Side-chain replacements in a minibinder against an archaeal OB domain-containing protein

The target is an OB domain-containing protein from a Hadesarchaea archaeon.

Target sequence: MHRRERRPAVEKRIRDLGLEDTWVRVVGTVTKKGEADFLLQDGEGDTITVFVDEPELLSEVREGSKVRVFGTHLRDGERREIRAEIVQNLKGLDLKLYREAIEEMEKLRKAAGLT

Starting binder sequence: DDIVDEVVKELVKNGIIPPSLSKRVKKIIKLLLKLKSQQGKKSGISSKEILKALSKNKDLKEAVESLDSIFDFIFQ

Co-folded model of the target and the binder:
């Protein structure tokens, strides 16, 4: 698909999501699941509601699933939500290990003068 | 993970990464391999392919960009 080039999603903890973070990537555990939505809790304990347009995106997702979500970060009044385009089941993921890798790569990018 | 040590030694020897960053690069490669192993057969790249790709870099910028790409690719 040419209409969306390799634009990197901003990966952040839920507490760090700001109004300018519109295309985002978030990782966490599913705590409450509906037919086309779920509540995502990250490693810090914060939560955000995730919606999908196609319920089949959640067909293998259950409460307790560890998932990575790519989507549009939206504000609905005081509530913030993600309209997910991709939901990946990350079975077996160590969330601390995932975060440590991100932090070490950011430190490397700084040391290399790339950020 | 003896292979990781050898790859990092070669990157330093060939001037691709400075010796001062060798520990950080080694730690990152080990973290990426652990993450890849947690994804099992669904990962889009093998451990051998990760190490081979890193050995092809010509300078620090390419090495950093390769690590970023590998991280993203593990989960696709």
């Amino acid at each position: 698909m040419h209409r969306r080039e390799r634009r990197p999603a901003v990966e952040k903890r839920i507490r760090d999501l700001g109004l300018e973070d519109t295309w985002v990537r978030v990782v966490g555990t599913v705590t409450k699941k509906g037919e086309a939505d779920f509540l995502l809790q990250d490693g810090e304990g914060d939560t955000i509601t995730v919606f999908v347009d196609e319920p089949e995106l959640l067909s293998e997702v259950r409460e307790g699933s560890k998932v990575r979500v790519f989507g549009t970060h939206l504000r609905d009044g005081e509530r913030r939500e993600i309209r997910a385009e991709i939901v990946q089941n990350l079975k077996g993921l160590d969330l601390k290990l995932y975060r440590e890798a991100i932090e070490e790569m950011e430190k490397l990018r700084k040391a290399a003068g790339l950020t | 993970d003896d292979i990781v040590d050898e790859v990092v030694k070669e990157l330093v020897k060939n001037g691709i990464i400075p010796p001062s960053l060798s520990k950080r690069v080694k730690k990152i490669i080990k973290l990426l391999l652990k993450l890849k192993s947690q994804q099992g057969k669904k990962s889009g790249i093998s451990s051998k392919e990760i190490l081979k790709a890193l050995s092809k870099n010509k300078d620090l910028k390419e090495a950093v960009e390769s690590l970023d790409s590998i991280f993203d690719f593990i989960f696709q």

All structures and binding effects described here were predicted by computer, not measured in a laboratory.

Trial 1. The binder replacements R24Q, L31F, K34V and F75K made predicted affinity fall sharply from that of the starting design. Binder Arg24 had formed a salt bridge with target Glu104, Leu31 and Lys34 had rested against target Leu97, and Phe75 had sat among target Arg68, Leu90, Leu93 and Tyr98. The variant could not be placed reliably, so its contacts were unknown.

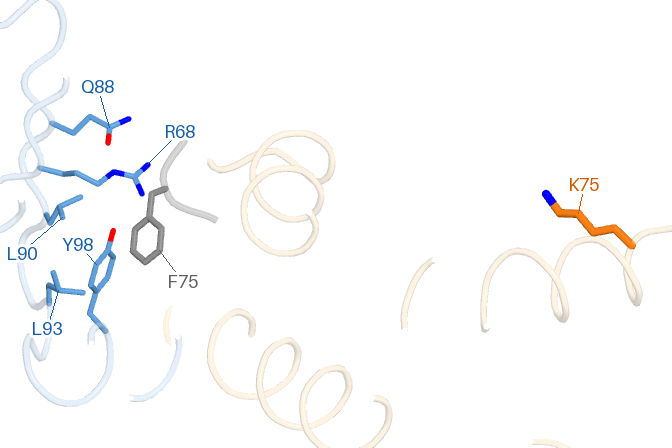
F75K overlaid on the earlier pose near target Leu90, Leu93 and Tyr98, with the old side chain gray, the new one orange and target residues blue. These views use one predicted model apiece and draw its polar contacts as dashes; the text counts only contacts that most of the models share.

Trial 2. With L35F, K61V, L67V and F75E, predicted affinity also fell steeply. Binder Leu35 had contacted target Leu97 and Tyr98, and Lys61 had touched target Leu114, while Leu67 had been peripheral. No dependable complex emerged, though putting a charge on the largely hydrophobic surface under Phe75 was a plausible cost.

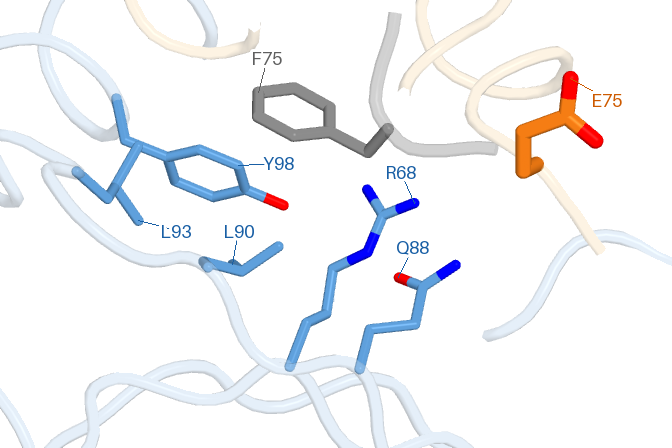
F75E overlaid on the earlier pose, with target Arg68, Leu90, Leu93 and Tyr98.

Trial 3. Combining R24D, I28S, D68K and F71I lowered predicted affinity. Salt bridges gave way to like-charge pairings: binder Asp24 faced target Glu104, and binder Lys68 faced target Arg109. Ser28 only grazed the target helix that isoleucine had packed against, and Ile71 kept target Met105 but lost Tyr98, Ala101 and Ile102. Both repulsion and poorer packing probably contributed.

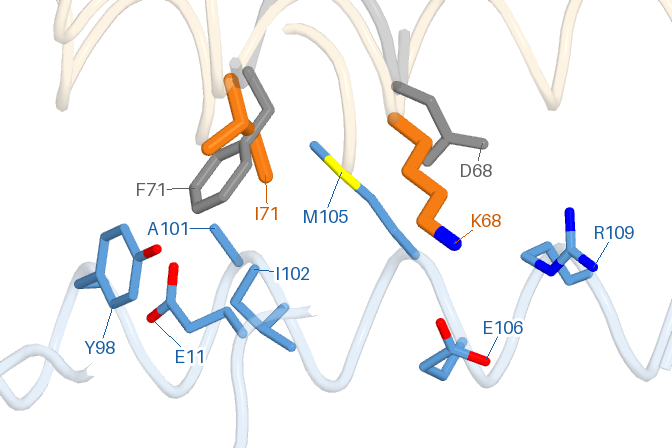
F71I and D68K with target Tyr98, Ile102, Met105 and Arg109.

Trial 4. L31F, L60I, L67K and F71V brought a large fall in predicted affinity. Binder Leu31 had lain over target Leu97, Glu100, Ala101 and Glu104, and Leu60 against target Ala112. Valine offered much less surface than Phe71, but without a trustworthy model of the complex the cause stayed open.

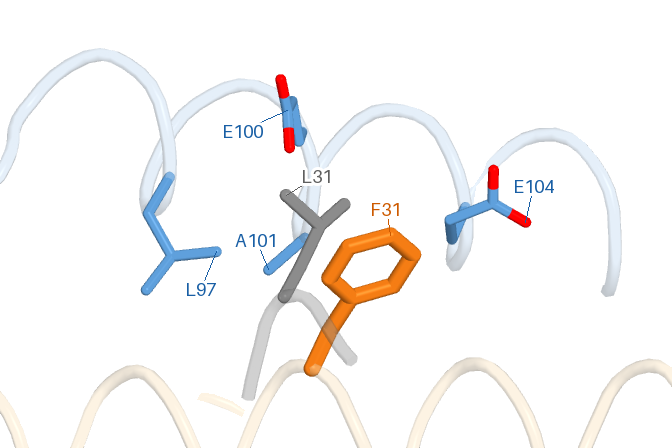
L31F with target Leu97, Glu100, Ala101 and Glu104.

Trial 5. After R24K, L31F, L67F and D68R, predicted affinity was far lower. Again the binding arrangement was uncertain. Arginine removed the negative charge that binder Asp68 had offered target Arg109, and the added rings may have crowded the helices. The starting design remained the current lead.

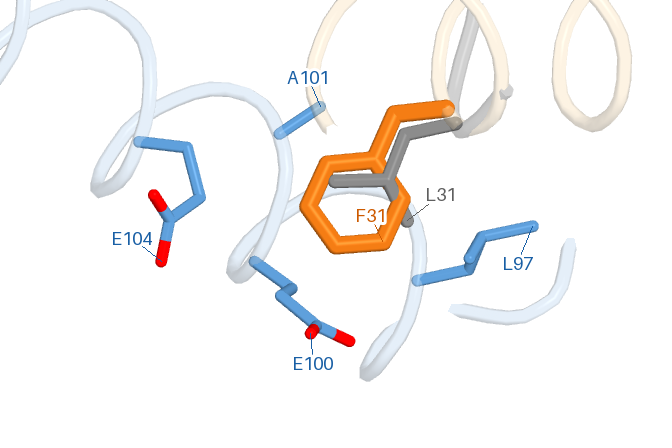
L31F overlaid on the earlier pose beside target Leu97, Glu100, Ala101 and Glu104.

Trial 6. The single replacement Q39M raised predicted affinity. Gln39, in the binder's second helix, had only brushed the target loop containing Leu90, Lys91 and Leu93. Methionine settled against Leu93, and binder Leu35 gained contact with it too. A flexible nonpolar chain apparently suited this leucine better than a polar amide did. This variant became the current lead.

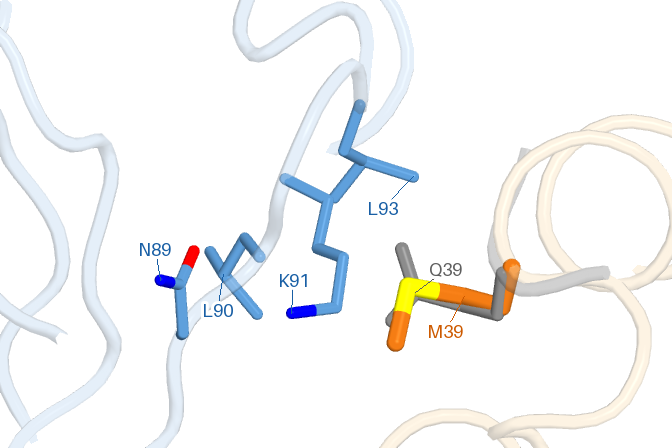
Q39M with target Asn89, Leu90, Lys91 and Leu93.

Trial 7. D68E left predicted affinity about unchanged. In the binder's fourth helix, the longer glutamate preserved the salt bridge to target Arg109, which binder Val64 now also touched. Either acid seemed able to reach the flexible arginine, and the current lead kept aspartate.

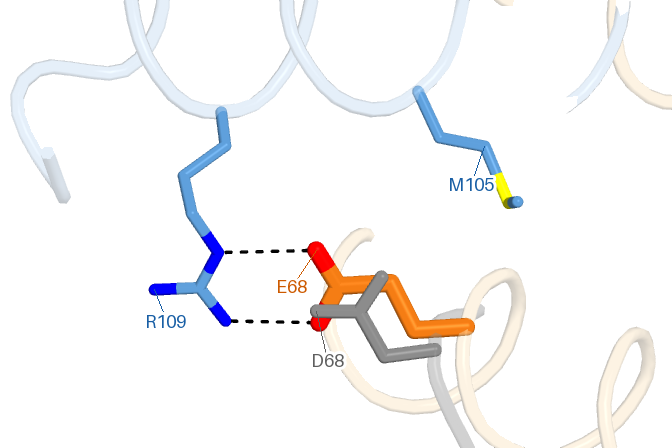
D68E with target Met105 and Arg109.

Trial 8. Predicted affinity fell a long way with R24W, Q38I, L60V and K61V. Binder Trp24 touched target Ala111 but gave up the salt bridge to Glu104. Ile38 lacked the amide that had hydrogen-bonded to the backbone of target Asp94. Both valines kept their predecessors' partners, but packing by binder Leu31, Leu35 and Met39 thinned. The added hydrophobicity apparently could not offset these losses.

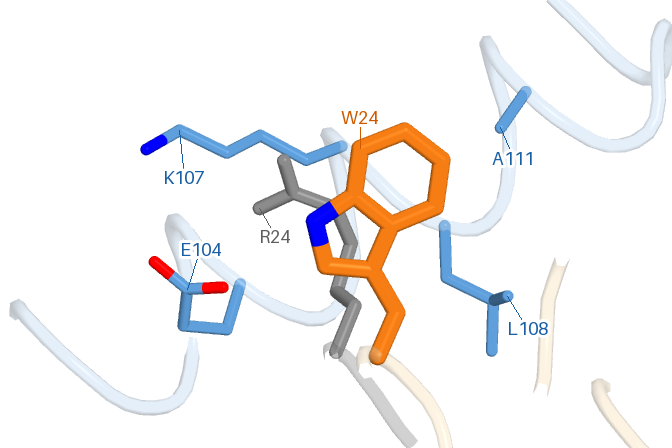
R24W with target Glu104, Lys107, Leu108 and Ala111.

Trial 9. R24K, K34R, L35M and D68Y together had little effect on predicted affinity. Binder Lys24 lost the Glu104 salt bridge, Arg34 stayed on target Leu97, and Met35 additionally reached target Ala101. Tyr68 traded its salt bridge for packing on target Met105 and Arg109 and hydrogen bonds to Glu106 and nearby backbone. Binder Met39 slipped off target Leu93. Gains and losses may have balanced, and nothing was carried forward.

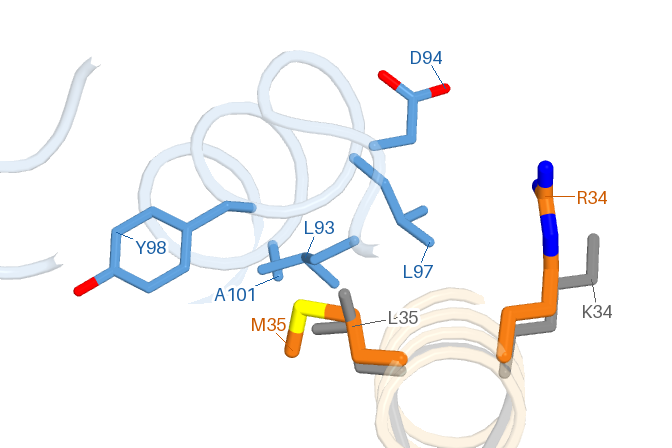
L35M and K34R with target Leu93, Leu97, Tyr98 and Ala101.

Trial 10. F75R alone caused predicted affinity to fall. Binder Phe75 had nestled among target Arg68, Leu90, Leu93 and Tyr98, whereas arginine made no stable contact, and binder Phe71 also lost target Met105. A positive charge was probably a poor match for a hydrophobic patch bordered by another arginine.

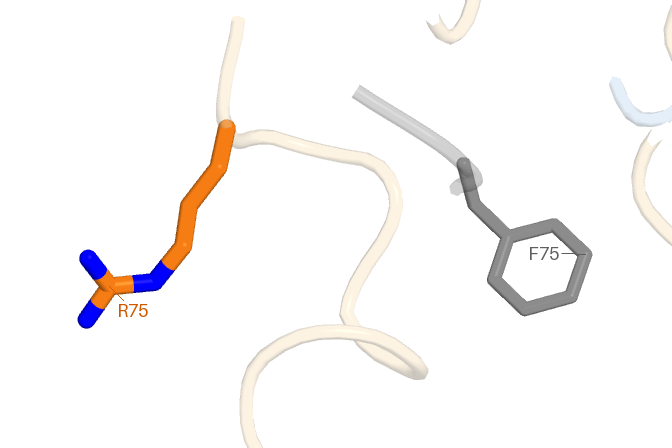
F75R, with the old binder overlaid on the new pose and no target residue near enough to draw.

Trial 11. Predicted affinity fell with F75W as well. Tryptophan retained target Arg68, Leu90 and Tyr98 but exchanged Leu93 for the polar Gln88. The larger ring may have fitted less well, suggesting that aromatic character alone was insufficient.

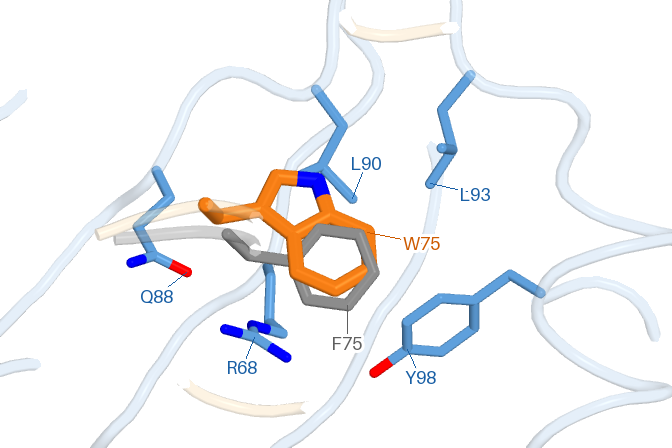
F75W with target Arg68, Gln88, Leu90, Leu93 and Tyr98.

Trial 12. F75Y produced a large fall in predicted affinity. Tyrosine touched the same target residues as phenylalanine, while binder Gln38 lost target Leu93 and binder Leu67 gained target Met105. These small shifts did not explain the drop. Burying a hydroxyl without a hydrogen-bond partner was one possible cost.

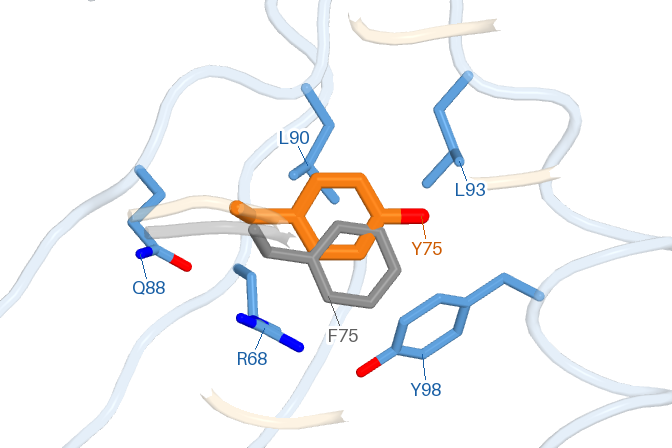
F75Y with target Arg68, Leu90, Leu93 and Tyr98.

Trial 13. K34R, M39Q, F71Y and F75M sent predicted affinity sharply down. Binder Arg34 still touched target Leu97, but restoring Gln39 undid the earlier packing on target Leu93, which binder Leu35 and Gln38 also lost. Tyr71 gained a hydrogen bond to target Glu11 and lost Ala101, while Met75 no longer reached target Tyr98. Looser hydrophobic packing probably outweighed the new polar contacts.

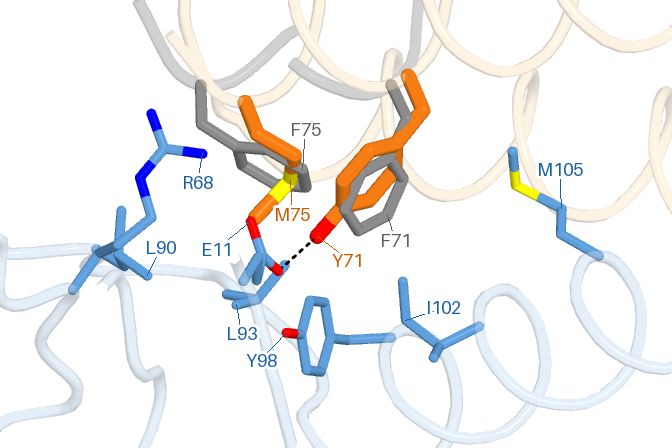
F71Y and F75M with target Glu11, Arg68, Leu90, Leu93, Tyr98 and Met105.

Trial 14. With I3E, L60K, D68E and F73N, predicted affinity rose. Binder Lys60 kept leucine's packing on target Ala112 and added a hydrogen bond to its backbone, at the end of a helix where free carbonyls can welcome a positive donor. Glu68 maintained the salt bridge to target Arg109, and binder Leu21 and Val64 gained packing. Positions 3 and 73 made no steady target contact before or after. D68E alone had been neutral, but no single replacement could be credited, and all four entered the current lead.

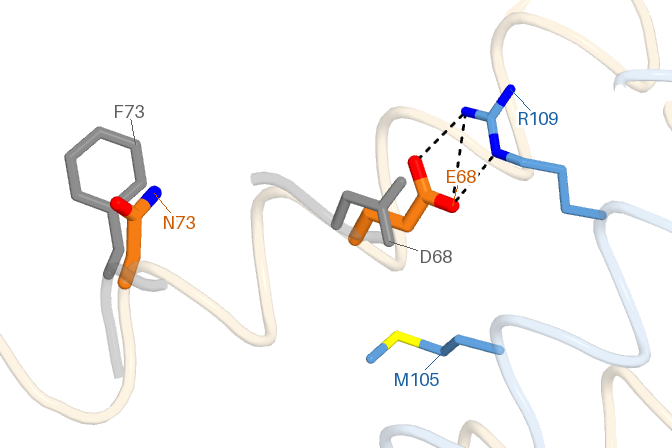
D68E and F73N with target Met105 and Arg109.

Trial 15. S69N made no appreciable difference to predicted affinity. Neither side chain engaged the target from this spot in the binder's fourth helix, which probably explained the tolerance. The current lead kept serine.

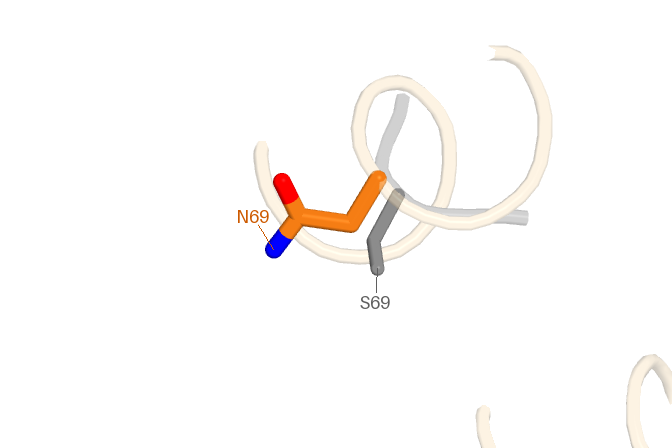
S69N, with no target residue close enough to show.

Trial 16. Under S20K, predicted affinity held roughly steady. Position 20, in the binder's second helix, stayed clear of the target. Binder Arg24 came near the like-charged target Lys107 without evident penalty. The replacement was not retained.

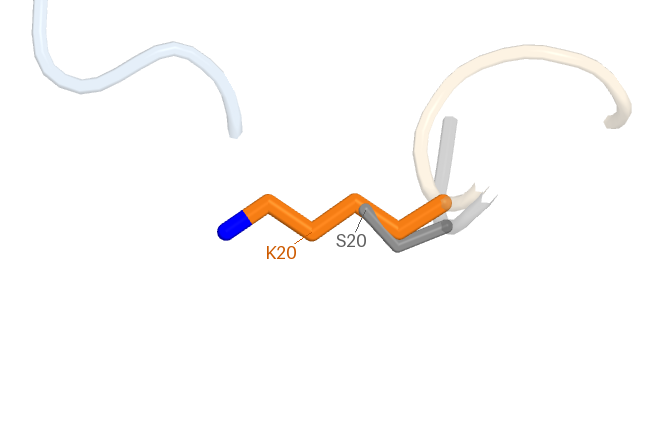
S20K, with no target residue within drawing range.

Trial 17. L31A, D72L, F75K and Q76N lowered predicted affinity greatly. Binder Ala31 barely reached target Leu97 and Ala101, and Leu72 swapped a salt bridge with target Arg25 for packing on Arg25 and Phe70. Lys75 left the hydrophobic patch for target Gln88 and the backbone of Asn89, while Asn76 lost a marginal contact. Binder Lys27 also lost its bridge to target Glu100. The damage was plausibly cumulative.

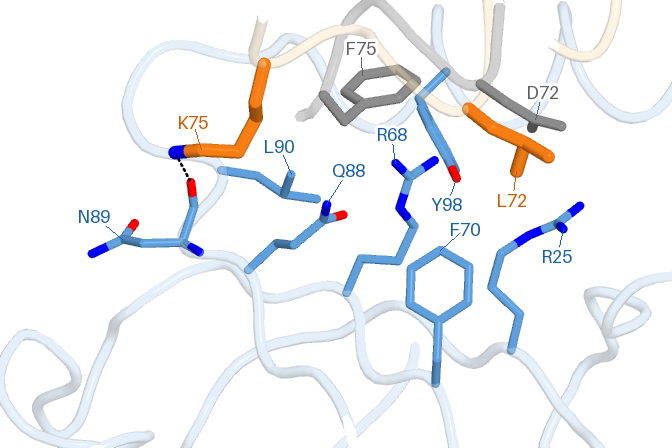
F75K and D72L with target Arg25, Phe70, Gln88, Asn89 and Tyr98.

Trial 18. A steep fall in predicted affinity followed K27E, L31F, L35F and E68R. Binder Glu27 forfeited the salt bridges to target Glu100 and Glu104, and Arg68 put a positive charge beside target Arg109, although binder Glu65 now paired with that residue. Both phenylalanines kept the leucines' partners, and Phe35 added target Ala101, but binder Lys60 lost target Ala112. The charge reversals were likely costs, though neither was tested alone.

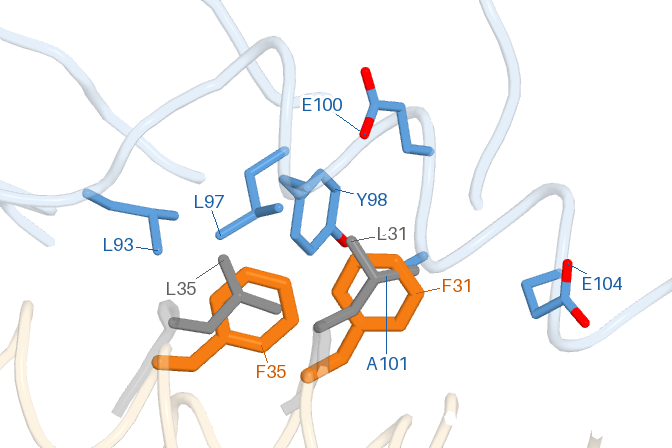
L31F and L35F with target Leu93, Leu97, Tyr98, Ala101 and Glu104.

The best design overall came from trial 14. It carried I3E, Q39M, L60K, D68E and F73N, had a confidently modelled interface, and was far above the start in predicted affinity.

Final binder sequence: DDEVDEVVKELVKNGIIPPSLSKRVKKIIKLLLKLKSQMGKKSGISSKEILKALSKNKDKKEAVESLESIFDNIFQ

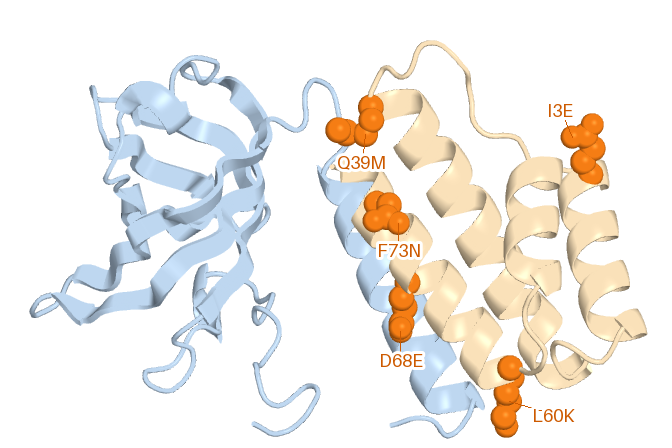
The final complex, with the target pale blue, the binder pale orange and side chains that differ from the start as orange spheres.

The predictions favored a hydrophobic core built from the binder's second and fourth helices. Binder Leu21, Val25, Ile28, Leu31, Leu35, Val64 and Phe71 covered the target helix running through Leu97, Tyr98, Ala101, Met105 and Leu108. Binder Met39 and Phe75 extended this cover to target Leu90 and Leu93. The clearest evidence came from single replacements: methionine beat glutamine at position 39, and phenylalanine beat arginine, tryptophan and tyrosine at position 75.

Around that core, the predictions favored complementary polar groups: binder Arg24 and Lys27 facing target Glu104 and Glu100, either acid at binder position 68 facing target Arg109, and binder Asp72 facing target Arg25. Binder Gln38 and Lys60 supplied hydrogen bonds to the target backbone. On the weaker evidence of combined replacements, the things to avoid were reversing these charges, shrinking the core side chains at positions 28, 31 and 71, and putting phenylalanine at position 31.